# A minibinder against a Gallionellaceae hemerythrin-like protein

The binder covered a helical face of a hemerythrin-like domain-containing protein from Gallionellaceae, where exposed hydrophobic side chains lay among charged and polar ones. The starting design had 63 residues, with two helices joined by an acidic loop.

Target sequence: MALHVQAIRNLAPEDYLLIEEEHLRLHRFLENLRSTCRNLNNQQNCQSCPREQLGTCRGRLASFFLNIIDISFNHFTHEESVMLRQGSVTEEHEDFRTHQQAHREILHALDTIISECASLDAQGKTAEAYRQLYRRLSEMFNEHDRLFDNPFIQSTKPLEQ

Starting binder: MSKMERIRRGLRKEVRAVLRRYRGDDDDDDDEDLEGIDFPEELAPPIVSIIKIALKKMIEALA

Co-folded model of the target and the binder:
Amino acid sequence: MALHVQAIRNLAPEDYLLIEEEHLRLHRFLENLRSTCRNLNNQQNCQSCPREQLGTCRGRLASFFLNIIDISFNHFTHEESVMLRQGSVTEEHEDFRTHQQAHREILHALDTIISECASLDAQGKTAEAYRQLYRRLSEMFNEHDRLFDNPFIQSTKPLEQ
Amino acid sequence: MSKMERIRRGLRKEVRAVLRRYRGDDDDDDDEDLEGIDFPEELAPPIVSIIKIALKKMIEALA
Repeated sequence: MALHVQAIRNLAPEDYLLIEEEHLRLHRFLENLRSTCRNLNNQQNCQSCPREQLGTCRGRLASFFLNIIDISFNHFTHEESVMLRQGSVTEEHEDFRTHQQAHREILHALDTIISECASLDAQGKTAEAYRQLYRRLSEMFNEHDRLFDNPFIQSTKPLEQ
Repeated sequence: MSKMERIRRGLRKEVRAVLRRYRGDDDDDDDEDLEGIDFPEELAPPIVSIIKIALKKMIEALA
């Protein structure tokens, strides 16, 4: 296996557990998002939903926007702090800067996604807003995990003989 | 406190202020957890506006 990231050895156990909890929080967020709109997978619009359910879905959508920002900010800040605290990289190191830039790109993508989903919701297309939000967040974070987070976590584990 | 954390705290404070105004000025120092809350649907536009402003500030702080 080629080394994908700067080798960072001996990640503190509490940081490893906190990073795992942040990933679990993201998974639970995505599951809650997926399960909220009953038309997520059937392509039907909101006309099939009771008026009260639509009101709940619209209010909860704003909560999902707020929560994804909080989850992302906490995870990015913690992960970057861990990289620097272990002393294996500095702020000038290319691997750190590339990872940090990926986090900035996710924040830009969140801005676009939230704007477009909020616009759909304002047009009465709340089910489509949920579909777009779920699909785009899942794709974005799965790709980030594949390219950055999974290689980082793997590089901090003891080598097996 | 970092500039990013100040922005995050400001975001939560503004969202709580919108809720307080809607509820008719219930106790305003409630440490209500915002993570699981269902906002009244009429509050979604102002809350989205607050979120967008905070997100732009976060992006600028990283530039």

All structures and effects described here were computed, and none was confirmed by experiment. At each step, a script made one or more changes to the binder that was then the running best.

## The hydrophobic face and its borders

Step 1 combined L11I, E35Q, D38E and L55H, and with these the binder was predicted to attach less firmly. Its Ile11 only grazed target Leu66, where leucine had rested, and its neutral Gln35 lost the salt bridge to target Arg25. Binder Glu38 kept the pairing with target Arg60, while His55 brought a polar ring against target Ile69, Leu107 and Leu110. No single change could be blamed.

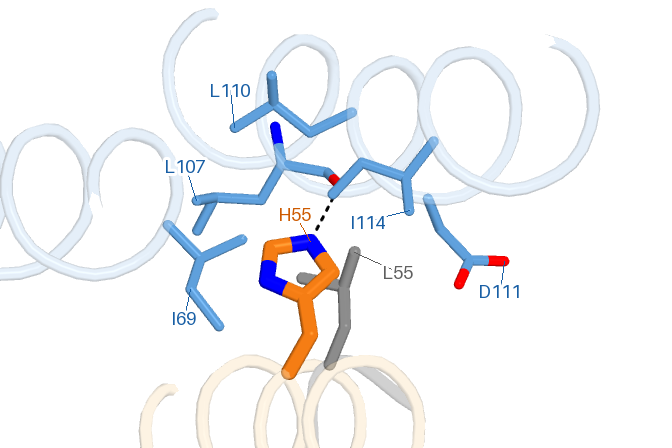
L55H beside target Ile69, Leu107, Leu110, Asp111 and Ile114, with the old side chain gray, the new one orange and target residues blue. These views use one predicted model apiece and draw its polar contacts as dashes; only those that persist from model to model count as bonds in the text.

In step 2, A44V was expected to strengthen binding, and it became the running best. In the binder's second helix, alanine had brushed target Arg58 and Ala62, and valine also came lightly against Gly59 and Asp121. The larger side chain may have filled spare room, though the contacts were faint.

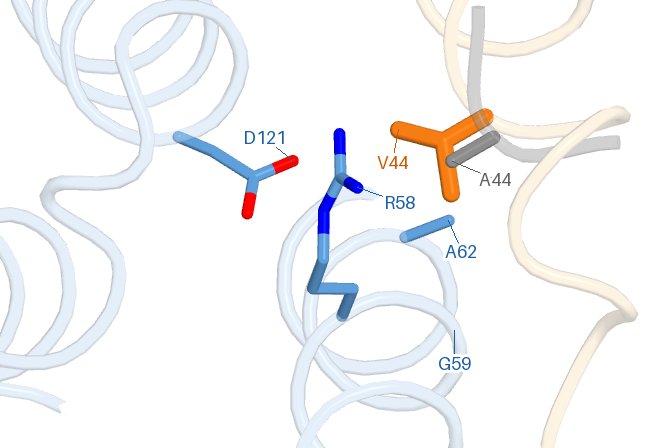
A44V with target Arg58, Gly59, Ala62 and Asp121.

## The first helix

The R12H variant of step 3 had a predicted affinity about level with the running best and was not kept. Binder Arg12 had been only loosely near target Asp70 in the running best. Histidine formed a hydrogen bond there, without evident benefit.

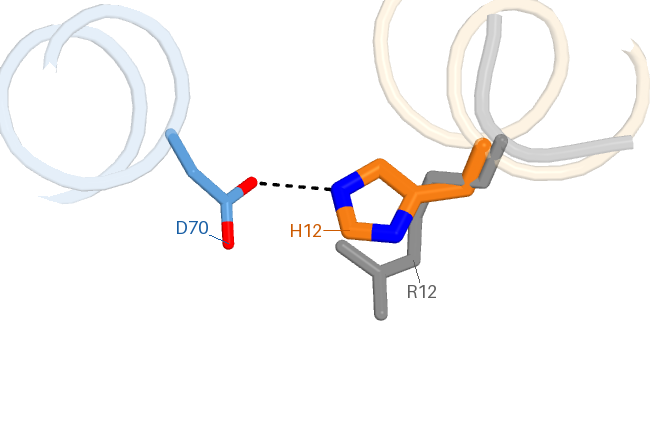
R12H with target Asp70.

Introducing L11K in step 4 lowered the predicted affinity. Binder Leu11 had leaned on target Leu66, but lysine found no lasting partner, and binder Arg8 lost its hold on target Asp70 and Phe73. The leucine probably helped seat this helix in a way that a charged side chain could not.

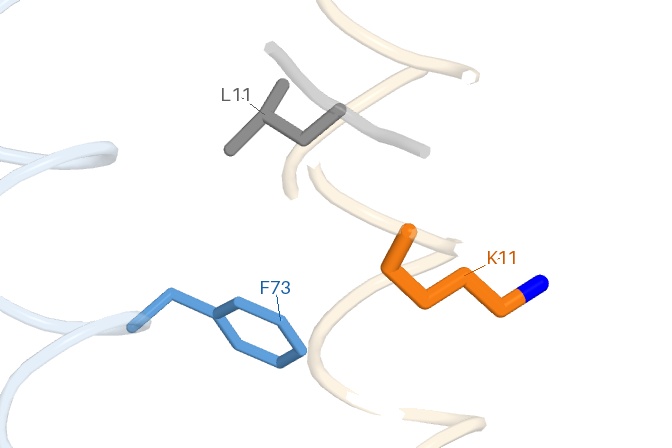
L11K with target Phe73, the old binder laid onto the new pose.

What R8H did in step 5 was boost predicted binding, and it was carried forward. Histidine replaced the arginine's salt bridge to target Asp70 with a hydrogen bond and stayed against target Phe73. A compact, less flexible ring may have suited this pairing of an acid and an aromatic neighbor.

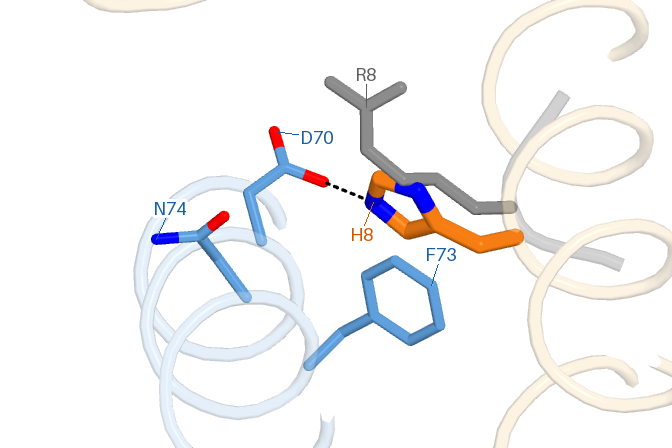
R8H with target Asp70, Phe73 and Asn74.

## The loop and the second helix

Following R12K, E35K, D38E and K52R in step 6, computed affinity turned out about unchanged, so the running best stayed. Binder Lys12, Glu38 and Arg52 preserved the salt bridges to target Asp70, Arg60 and Asp111, respectively. Reversing the charge at binder position 35 removed the bridge to target Arg25, a loss that was either minor or offset.

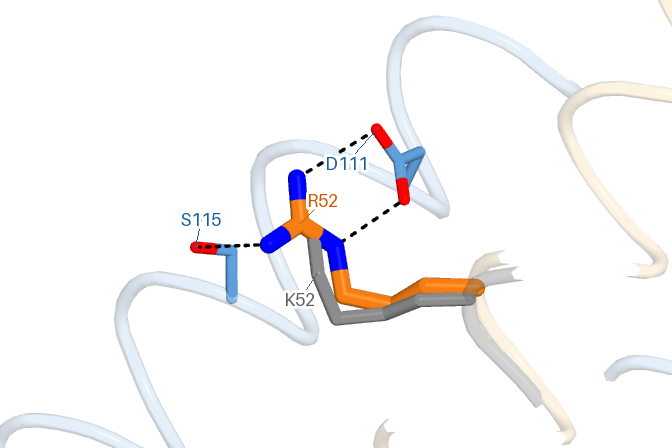
K52R with target Asp111 and Ser115.

Carrying D38V in step 7, the binder was predicted to attach about as firmly as before, and the change was dropped. Valine gave up the salt bridge to target Arg60 and settled against target Thr56 and Gly59. The binder's loop also gained backbone hydrogen bonds, which may have compensated.

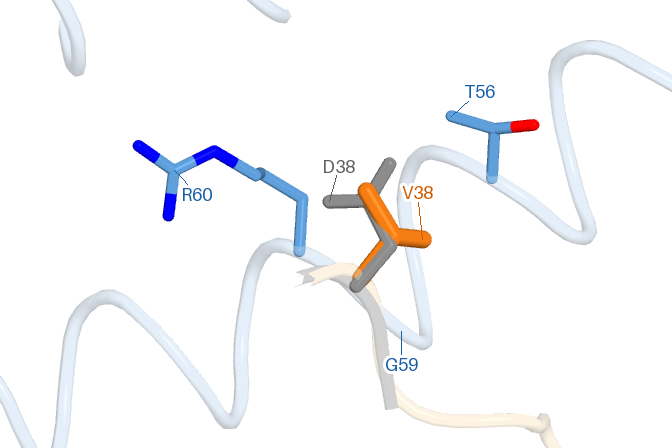
D38V with target Thr56, Gly59 and Arg60.

In step 8, I51R was expected to weaken binding greatly. Binder Ile51 had sat against target Phe65, Leu66 and Ile69. Arginine reached target Asp111 for a salt bridge but left Phe65, while binder Leu11 and Leu34 came away from target Leu66. Pushing a charge into this hydrophobic cluster probably cost far more than the bridge returned.

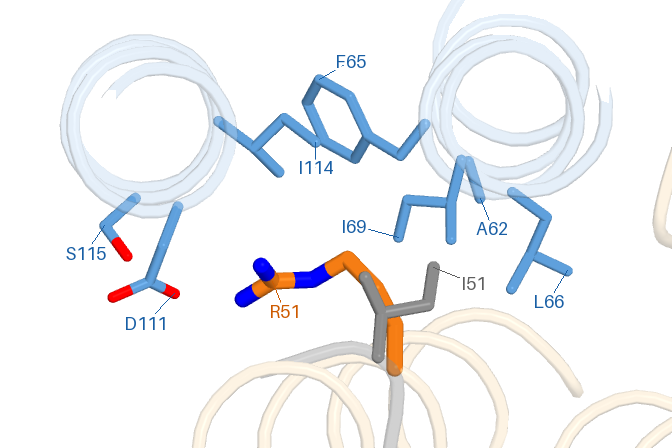
I51R with target Phe65, Leu66, Ile69, Asp111 and Ile114.

With D29N in step 9, predicted affinity stayed about level, and the running best was retained. Neither side chain at this binder loop position engaged the target consistently.

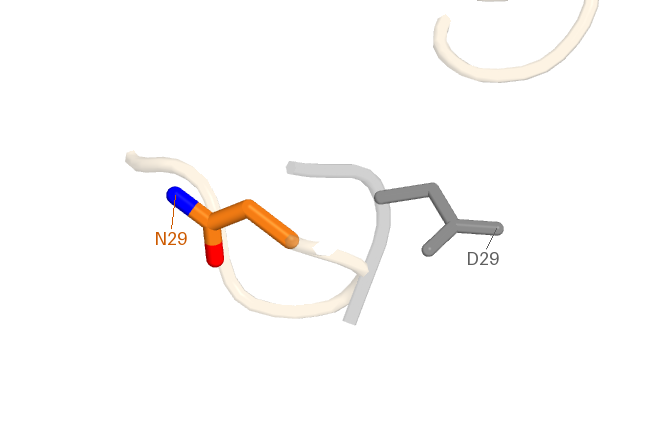
D29N with the old binder laid onto the new pose and no target residue near enough to draw.

Introducing I51M in step 10 roughly preserved the predicted affinity and was not adopted. Methionine met the same target Phe65, Leu66 and Ile69 as isoleucine. Together with the arginine result, this suggested that the site needed hydrophobic character more than an exact shape.

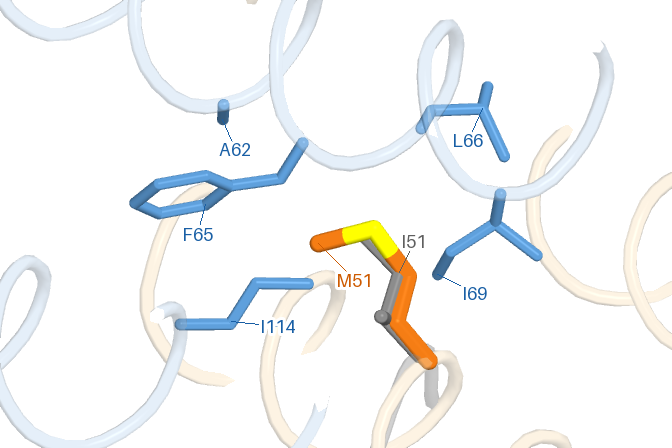
I51M with target Ala62, Phe65, Leu66, Ile69 and Ile114.

Step 11 brought D38E, V48M, L55Y and I59V, which together reduced predicted binding sharply. Binder Glu38 still paired with target Arg60, but Met48 lost target Ala118 and Val59 lost target Leu107. Binder Tyr55 hydrogen-bonded to the target backbone at Phe65 and Ile69, and the bridge from binder Lys52 to target Asp111 disappeared. Tyrosine may have crowded the leucine's site, although its effect was not isolated.

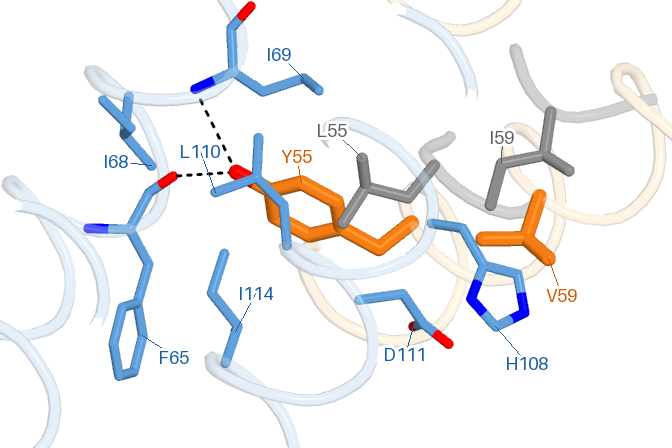
L55Y and I59V with target Phe65, Ile69, His108, Leu110, Asp111 and Ile114.

## The polar rim and the helix ends

After H8F, D38W, E41H and K56N in step 12, computed affinity came out lower. Binder Phe8 stayed against target Phe73 but could not hydrogen-bond to Asp70. The other changes removed salt bridges to target Arg60, Arg58 and Asp111, respectively, although binder His41 hydrogen-bonded to target Arg58 and Asp121. Losing these polar pairings together may have been too costly.

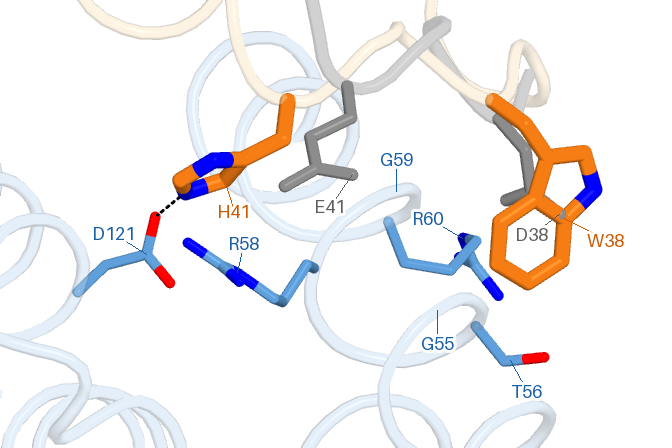
D38W and E41H with target Thr56, Arg58, Gly59, Arg60 and Asp121.

With L34N, I59L, L62F and A63G in step 13, the binder was predicted to hold less firmly. Its Asn34 abandoned target Leu66, while its Leu59 and Gly63 had much the same contacts as their predecessors. Binder Phe62 spread over target Gln100, Arg104 and Leu107 but lacked the earlier backbone hydrogen bond to Arg104. Uncovering Leu66 was one plausible cause.

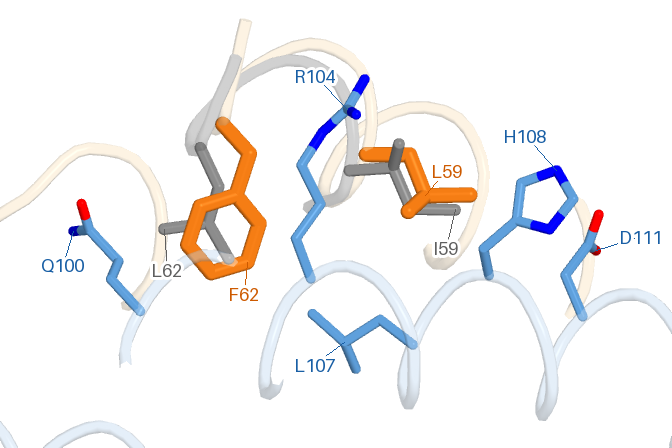
L62F and I59L with target Gln100, Arg104, Leu107, His108 and Asp111.

In step 14, F39E, E41K, M58E and A63V were expected to weaken binding severely. The variant could not be placed reliably, so its contacts were unknown. Acids replaced binder Phe39, which had covered target Gly59, Ala62 and Ser63, and binder Met58, which had met target Ile69. Binder Glu41, the partner of target Arg58, became positive. Any of these could have disrupted the fit.

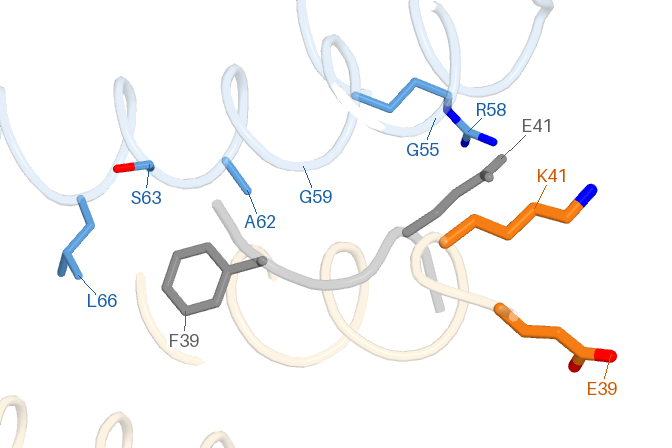
F39E and E41K with target Arg58, Gly59, Ala62, Ser63 and Leu66, the variant laid onto the earlier design's pose.

The step 15 variant, with R9K, E32I, G36N and D38E, had a predicted affinity near that of the running best and did not replace it. Binder positions 9 and 32 remained clear of the target, and Asn36 only skimmed it. Binder Glu38 traded the bridge to target Arg60 for a hydrogen bond to Thr56, again suggesting that the bridge was replaceable.

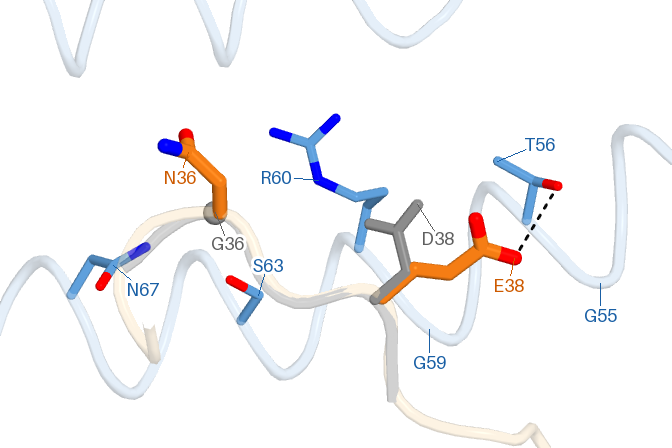
D38E and G36N with target Thr56, Gly59, Arg60, Ser63 and Asn67.

Introducing E5P in step 16 lowered the predicted affinity. Binder Glu5 had lain against target Phe73, which proline hardly reached. Lacking a backbone amide hydrogen, proline may also have disturbed the first helix.

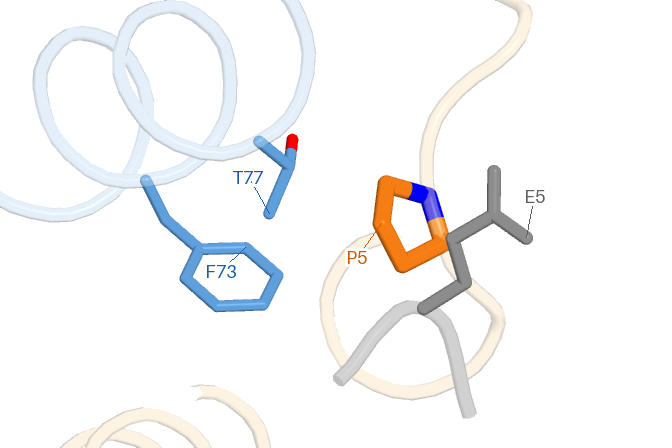
E5P with target Phe73 and Thr77.

Step 17 joined R12H, V15I, K52L and I53T, which boosted predicted binding and were all kept. Binder His12 exchanged a salt bridge to target Asp70 for a hydrogen bond, Ile15 stayed on target Leu66, and Thr53 had no regular partner. Binder Leu52 gave up the bridge to target Asp111 and lay against Ile114 and Ser115. Added hydrophobic coverage may have helped, but only R12H had been tried alone, with little effect in an earlier design.

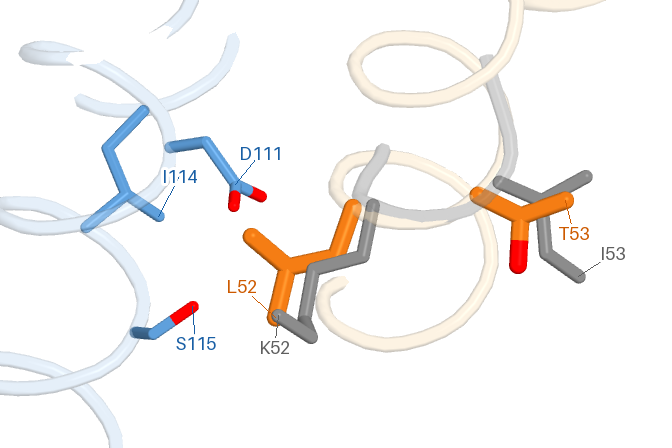
K52L and I53T with target Asp111, Ile114 and Ser115.

## What the target wanted

The best design overall came from step 17 and carried R8H, R12H, V15I, A44V, K52L and I53T. It had a confidently modelled interface and was predicted to bind far better than the start.

Final binder: MSKMERIHRGLHKEIRAVLRRYRGDDDDDDDEDLEGIDFPEELVPPIVSIILTALKKMIEALA

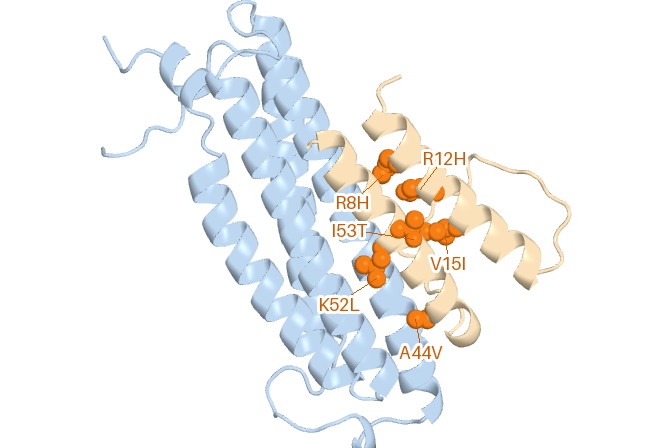
The final complex, with the target pale blue, the binder pale orange and side chains differing from the start as orange spheres.

The predictions favored a hydrophobic core over target Phe65, Leu66, Ile69, Leu107 and Leu110, supplied by binder Leu11, Ile15, Leu34, Val48, Ile51, Leu55, Met58 and Ile59. Methionine also served at position 51. Binder Phe39 and Val44 extended this cover to target Ala62, and Leu52 to target Ile114.

At the rim, they favored histidine at binder position 8, beside target Asp70 and Phe73. The final design retained salt bridges from binder Glu35, Asp38, Glu41 and Lys56, though those at 35 and 38 appeared replaceable.

The clearest things to avoid were a positive charge at binder position 11 or 51 and proline at position 5. Polar residues at binder positions 34, 39, 55 and 58 also accompanied weaker predicted binding, but only in combination with other changes.